Editing a nanobody against succinate dehydrogenase assembly factor 2

The target is succinate dehydrogenase assembly factor 2 from Roseobacteraceae, possibly a single domain of it: MTNVSDNEARLKRARMRSMRRGIKEMDLILVAYCEARLTTMDPATLTQYESLLNENDQDLYQWVSGQAEAPETLQTMVADIRSVALLATGGVGLRG

The starting nanobody, numbered sequentially rather than by an antibody scheme: EVQLVESGGGLVQAGGSLRLSCVASGIPSISIFMAWYRQPPGNERDWVATILGDLTKYADSVKGRFTVSRDNAKNTLYLQMNSLEPEDTATYYCWDYRYEIWGQGTLVTVSS

Structure prediction before any mutation:
Amino acid sequence: MTNVSDNEARLKRARMRSMRRGIKEMDLILVAYCEARLTTMDPATLTQYESLLNENDQDLYQWVSGQAEAPETLQTMVADIRSVALLATGGVGLRG
Amino acid sequence: EVQLVESGGGLVQAGGSLRLSCVASGIPSISIFMAWYRQPPGNERDWVATILGDLTKYADSVKGRFTVSRDNAKNTLYLQMNSLEPEDTATYYCWDYRYEIWGQGTLVTVSS
């Protein structure tokens, strides 16, 4: 059985969950993060990203915007998400 | 209805300073994820700066000269522009990532 795989299925689900949030800013921020990082995540990092995606959108937004501190286990990933979002906005495009 | 209105543009000599304002209306507070863009005459809009909460990032061409800030009590985003150069001549727009709207723009002309 294959499937090239379970990893590819996980990546597809993570991408879908990243782009379908309840807050427009979170859609934009997490899509940029997926484009920058998703296919290069090792398994432990992908598991951590999946855990982050389980959090509700209001909490994620507050952490990513700096309004509240993320849980200790997610702080490094949230900091990386913030830095990627800022880099992505420096590229281009008037709308996402 | 959400609207953004830029102001503060004008004619200024090279080396001078201006502060642009972007006032948001139709919402209780200005969005946390916003940007400034500029459109030089005859060109496309270029990214200038972004603010995301307490983080800021600037285009290389303006780094060290421009500063973005926010006053939540006034629903206003600011762009402080120092050491202006003729190449900074453009119409400046604020952009709100949440509502995906532009302001109408404010013209900055820097003369040598």
């Amino acid at each position: 059985m294959t499937n090239v795989s379970d990893n590819e299925a996980r990546l597809k689900r993570a991408r879908m969950r990243s782009m379908r949030r309840g807050i427009k800013e979170m859609d934009l921020i997490l899509v940029a993060y997926c484009e920058a990082r998703l296919t290069t995540m090792d398994p432990a990092t992908l598991t951590q990203y999946e855990s982050l995606l389980n959090e509700n959108d209001q909490d994620l937004y507050q952490w990513v915007s700096g309004q509240a501190e993320a849980p200790e286990t997610l702080q490094t990933m949230v900091a990386d998400i913030r830095s990627v979002a800022l880099l992505a906005t420096g590229g281009v495009g008037l709308r996402g | 209805e959400v609207q953004l209105v830029e102001s503060g543009g004008g004619l200024v000599q090279a080396g001078g300073s201006l502060r642009l304002s972007c006032v948001a209306s139709g919402i209780p507070s200005i969005s946390i994820f916003m940007a400034w863009y500029r459109q030089p005459p005859g060109n496309e809009r270029d990214w200038v700066a972004t603010i995301l909460g307490d983080l800021t990032k600037y285009a290389d061409s303006v780094k060290g000269r421009f500063t973005v800030s926010r006053d939540n009590a006034k629903n206003t985003l600011y762009l402080q522009m120092n050491s202006l150069e003729p190449e900074d001549t453009a119409t400046y727009y604020c952009w709100d990532y949440r509502y995906e709207i532009w302001g109408q723009g404010t013209l900055v002309t820097v003369s040598s």

All structures and outcomes here come from computation, and none from experiment.

Candidate 1. The edit is I to K at position 32, in CDR1, and its predicted consequence for complex formation is a loss. In the starting design, our first baseline, I32 rests against target Y61 and S65. With lysine no reliable pose emerges, perhaps because a charge is costly beside that aromatic ring.

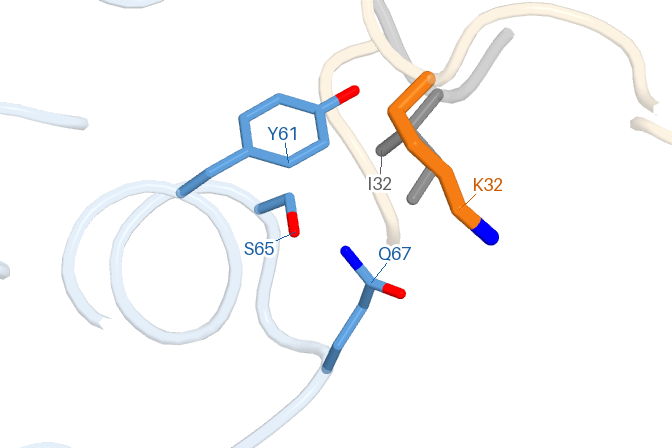
I to K at position 32 near target Y61, S65 and Q67, with the old side chain gray, the new one orange and target residues blue. Dashes in these pictures mark polar contacts in a single prediction; the text goes by what most predictions agree on, which may be fewer bonds.

Candidate 2. The variant with T to N at position 50 (CDR2) and R to W at position 98 (CDR3) shows a loss in predicted affinity. In the baseline, T50 touches target L86 and hydrogen-bonds to T89, while R98 lies against target E25. The variant cannot be placed confidently, and either edit could be responsible.

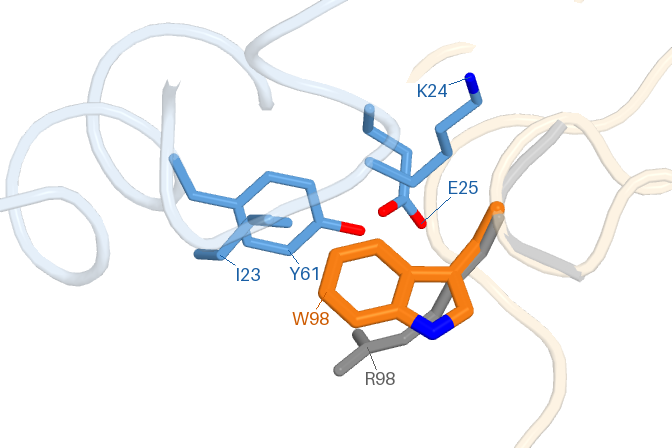
R to W at position 98, overlaid on the baseline pose near target K24 and E25.

Candidate 3. With L to Y at position 52, in CDR2, predicted binding deteriorates sharply versus the baseline. L52 only grazes target I29, V64, R82, A85 and L86. Light contact need not mean spare room: tyrosine yields no dependable pose and may be too bulky here.

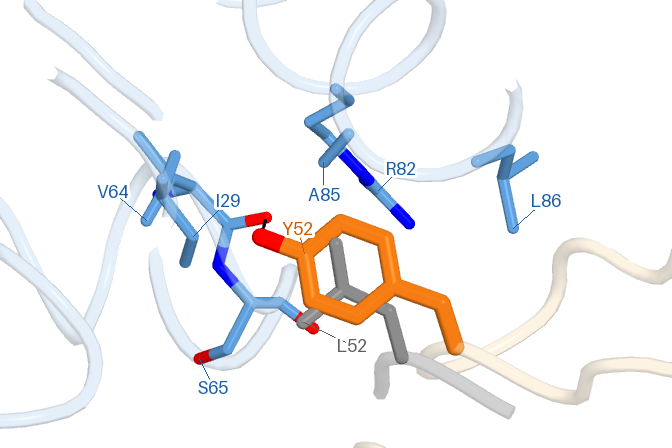
L to Y at position 52 among target I29, V64, R82, A85 and L86.

Candidate 4. Under I to F at position 32, predicted affinity goes up. The ring keeps isoleucine's contacts with target Y61 and S65 and also reaches E25, I29 and V64, so it plausibly covers this partly hydrophobic patch better. The binder's L52 gains a backbone hydrogen bond to target R82. This candidate becomes the baseline.

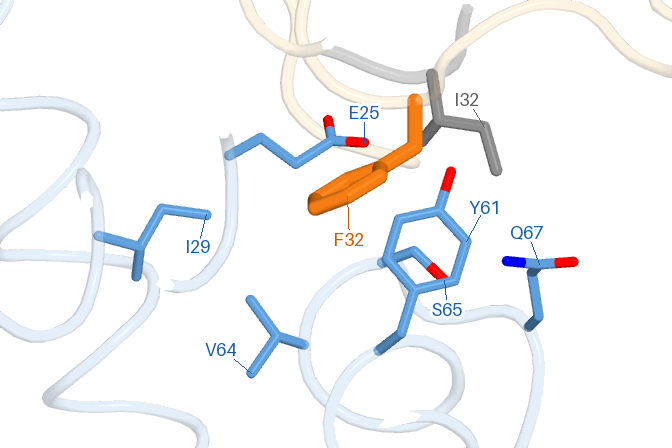
I to F at position 32 with target E25, I29, Y61, V64 and S65.

Candidate 5. What L to F at position 55 (CDR2) and Y to F at position 97 (CDR3) do together is boost predicted binding greatly. Position 55 stays on target R82 but trades L86 for S65 and G66, where a flat ring can lie close to the backbone. Position 97 sheds its hydroxyl and moves from target L28 to L94.

Nearby, the binder's F32 exchanges target E25 and S65 for Q67, and its L52 gains I29 and S65 while losing the bond to R82. The credit cannot be divided, and both edits enter the baseline.

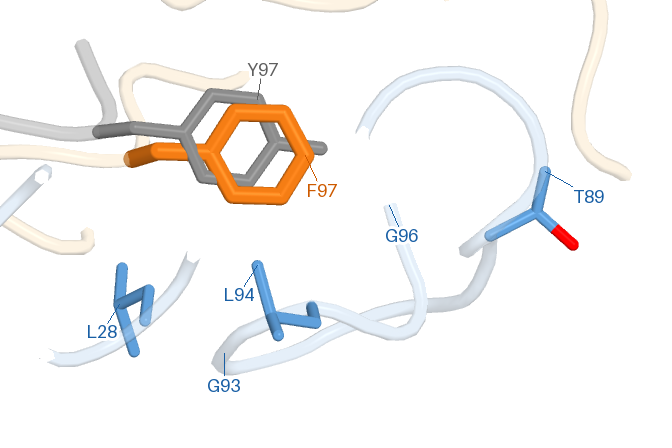
Y to F at position 97 near target L28, T89 and L94.

Candidate 6. The edits are F to M at position 33 (CDR1) and F to Y at position 55, and the predicted consequence is weaker binding. Both keep their target partners: E25 and I29 for position 33, and S65, G66 and R82 for position 55. The binder's L52 loses target V64 and its D54 loses a hydrogen bond to Q67, but these small changes do not clearly explain the result.

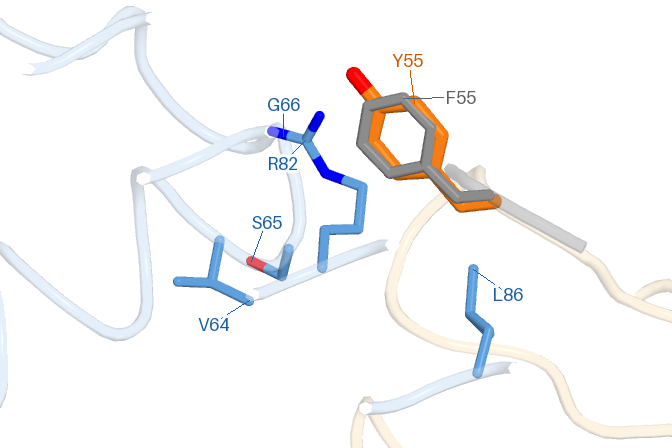
F to Y at position 55 beside target S65, G66 and R82.

Candidate 7. The variant with F to N at position 33 and F to Y at position 55 shows a large loss in predicted affinity. No trustworthy pose is found. It differs from candidate 6 only at position 33, which suggests that a small polar amide suits target I29 less than hydrophobic methionine does.

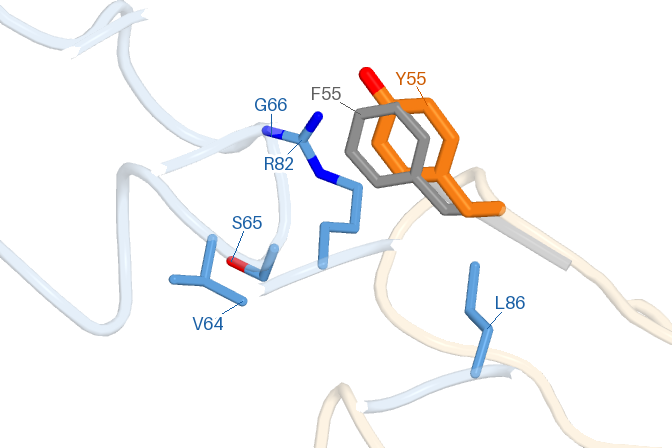
F to Y at position 55 with target V64, S65, G66, R82 and L86.

Candidate 8. With D to G at position 54 (CDR2) and W to R at position 95 (CDR3), predicted binding holds about steady. Glycine keeps the backbone hydrogen bond to target S65 but gives up the bond to Q67. Arginine bonds to the backbone of target L94, where W95 has no lasting contact. The effects may cancel or both be small, and neither edit is kept.

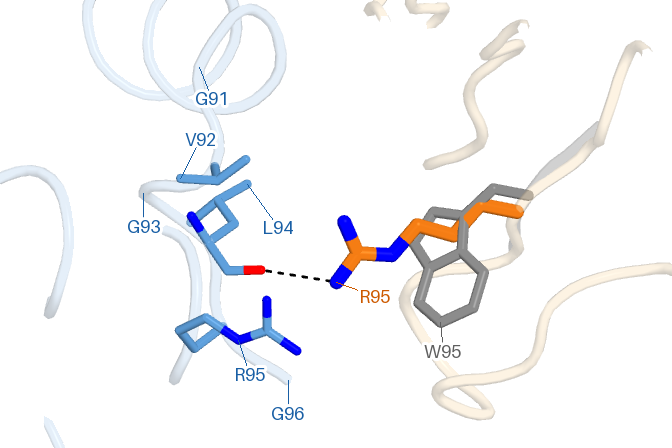
W to R at position 95 beside target G93, L94 and G96.

Candidate 9. Under F to W at position 33 and E to L at position 100 (CDR3), predicted affinity goes down steeply. Tryptophan leaves target E25, keeps I29 and reaches L28, A85 and A88, hydrogen-bonding to the A85 backbone. Leucine forfeits E100's salt bridge with target K24. The pose shifts, and the binder's F97 loses target L94. The new contacts apparently fail to repay those lost.

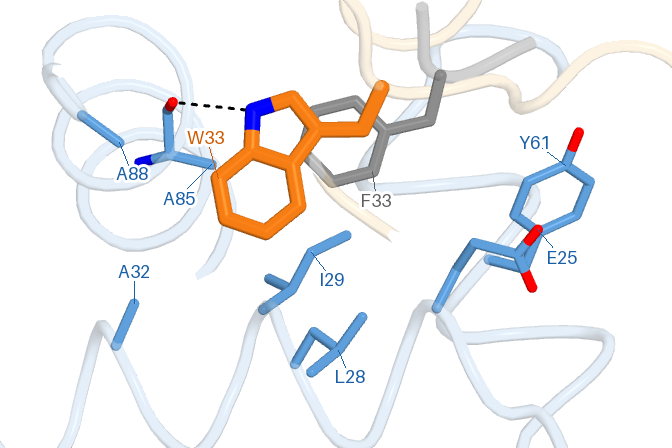
F to W at position 33 near target E25, L28, I29, A85 and A88.

Candidate 10. What F to W at position 33 and F to I at position 97 do is reduce predicted binding. Tryptophan adds target L28 and A85 to E25 and I29, but isoleucine gives up L94 and merely brushes K24, L28 and T89. In CDR2, D54 loses its backbone bond to target S65. Crowding at 33 or poorer coverage at 97 could be the cause.

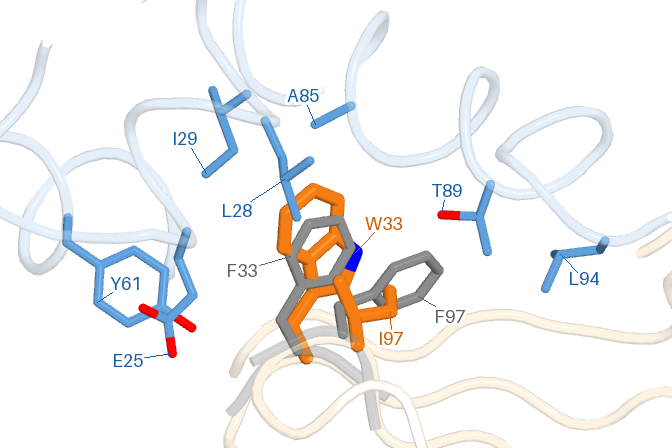
F to W at position 33 and F to I at position 97 with target L28, I29, A85 and L94.

Candidate 11. The edits are F to V at position 32 and F to Y at position 97, and the predicted consequence is a loss. The shorter valine retains target Y61 but no longer reaches Q67. Tyrosine sits against target L28 and T89 instead of L94. Either change could contribute.

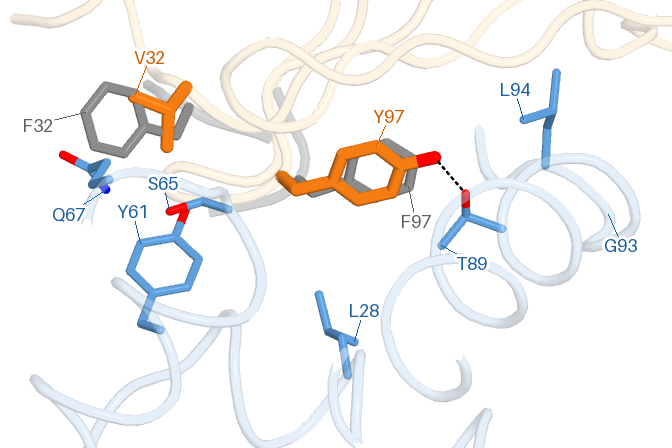
F to V at position 32 and F to Y at position 97 with target L28, Y61, Q67, T89 and L94.

Candidate 12. The variant with K to M at position 57, in CDR2, shows essentially no change in predicted affinity. Both side chains lie against target L86 and L87, suggesting that lysine contributes through its carbon chain rather than its charge. The binder's D54 loses both hydrogen bonds without evident cost. The baseline keeps lysine.

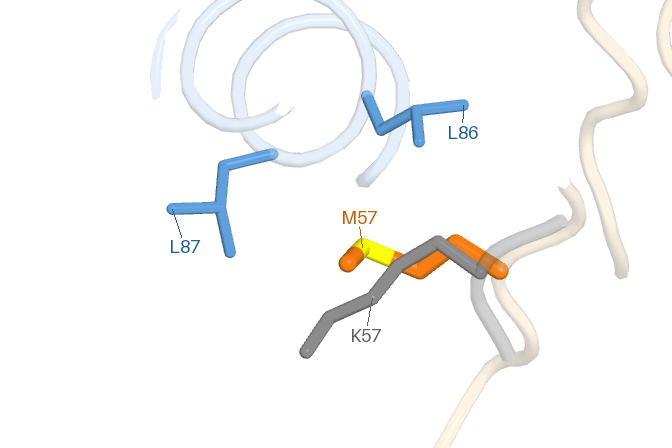
K to M at position 57 beside target L86 and L87.

Candidate 13. With L to E at position 52 and F to T at position 97, predicted binding deteriorates sharply. The baseline's L52 nestles against target I29, V64 and S65, and its F97 against L94. The variant has no credible pose, plausibly because two hydrophobic contacts give way to a charge and a small polar group.

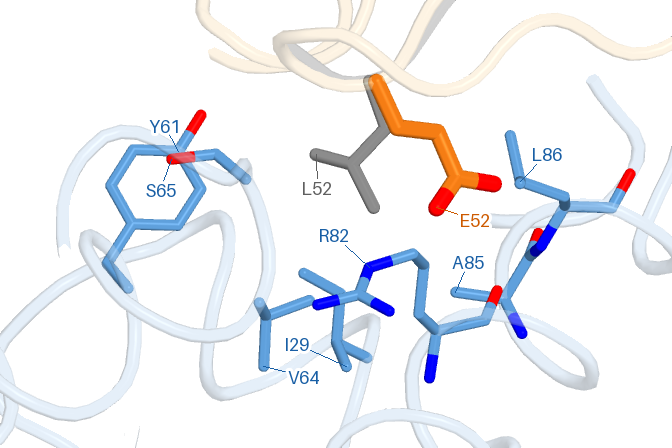
L to E at position 52, overlaid on the baseline pose near target I29, V64 and S65.

Candidate 14. Under F to S at position 55, predicted affinity drops a long way. Serine keeps target R82 but loses S65 and G66, and the neighboring D54 loses its bonds to target S65 and Q67. Since this edit stands alone, it is good evidence that the ring matters, probably by covering that surface.

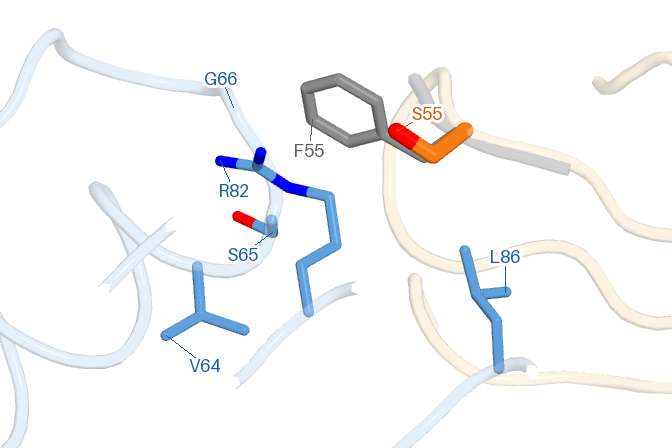
F to S at position 55 beside target S65, G66 and R82.

Candidate 15. What R to N at position 98 does, basically, is reduce predicted binding severely. Asparagine still touches target E25 but, being neutral, cannot form arginine's salt bridge with it. The lost charge pair is the likeliest explanation.

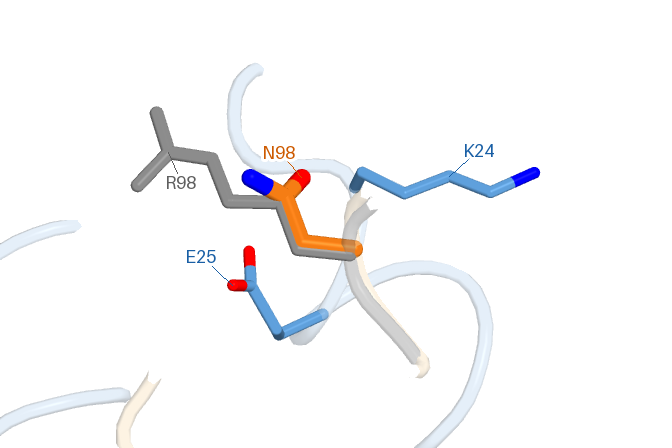
R to N at position 98 near target K24 and E25.

Candidate 16. The edits are F to I at position 32 and T to K at position 50, and the predicted consequence is weaker binding. Isoleucine keeps target Y61 and Q67, while lysine keeps L86 and adds a hydrogen bond to the A88 backbone. However, the binder's L52 loses target I29 and V64, and its D54 loses the bond to S65, hinting that CDR2 sits less snugly.

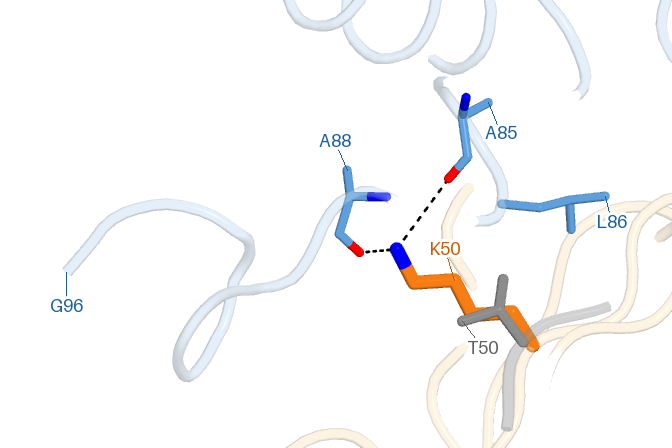
T to K at position 50 near target A85, L86 and A88.

Candidate 17. The variant with I to L at position 30 (CDR1) and F to L at position 32 shows a gain in predicted affinity. Neither residue at 30 contacts the target consistently, and L32 meets target Y61 and Q67 just as F32 does. The contacts do not explain the gain. The binder's L52 even loses target V64, so that loss is a poor explanation for earlier declines. Both edits join the baseline.

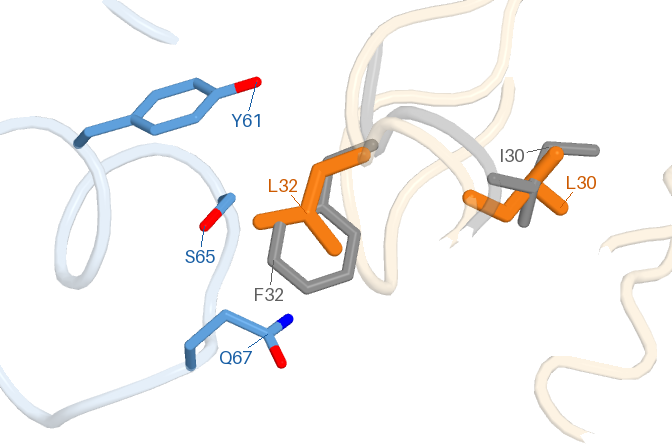
I to L at position 30 and F to L at position 32 with target Y61, S65 and Q67.

Candidate 18. With L to I at position 32 and D to Y at position 54, predicted binding deteriorates versus the baseline. Isoleucine holds target Y61 but loses Q67. Tyrosine keeps the backbone bond to target S65 and lies against G66 and Q67, without aspartate's hydrogen bond to Q67. The binder's L52 also loses target I29. Neither edit can be singled out, and neither is kept.

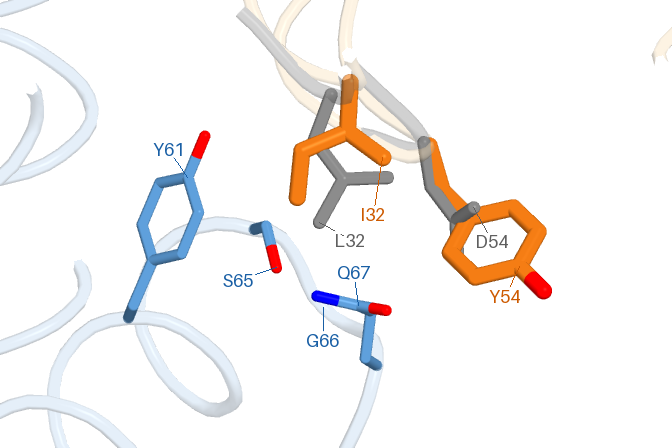
L to I at position 32 and D to Y at position 54 with target Y61, S65, G66 and Q67.

The best design overall is candidate 17, with L30, L32, F55 and F97 replacing the original residues. It has a confidently modelled interface and is predicted to bind far better than the starting nanobody.

Its sequence is: EVQLVESGGGLVQAGGSLRLSCVASGIPSLSLFMAWYRQPPGNERDWVATILGDFTKYADSVKGRFTVSRDNAKNTLYLQMNSLEPEDTATYYCWDFRYEIWGQGTLVTVSS

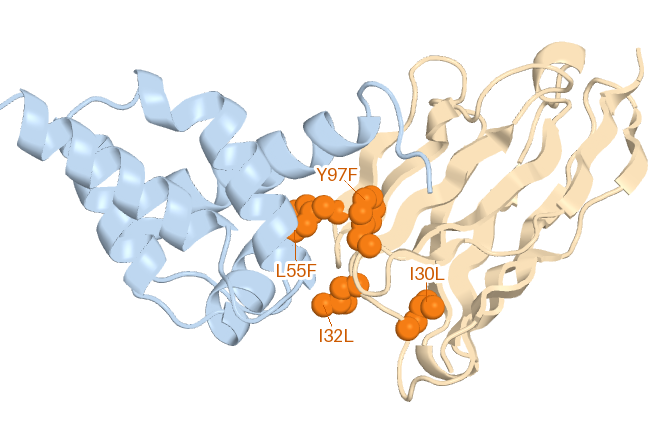
The final complex, with the target pale blue, the binder pale orange and side chains that differ from the start as orange spheres.

Against this target, the predictions favor hydrophobic side chains of suitable size: leucine or phenylalanine at binder position 32 against target Y61, leucine at 52 against target I29 and S65, and phenylalanine at 33, 55 and 97. These rings cover target E25, I29 and T89 from position 33, S65, G66 and R82 from 55, and L28, T89 and L94 from 97.

Among polar contacts, the predictions favor keeping R98 paired with target E25 and, less certainly, E100 with target K24 and T50 with target T89. Position 57 accepts lysine or methionine along target L86 and L87, and positions 54 and 95 tolerate a joint change.

The predictions disfavor lysine at 32, tyrosine at 52, serine at 55 and asparagine at 98. They also caution against replacing F33 or F97, although that evidence comes from paired edits.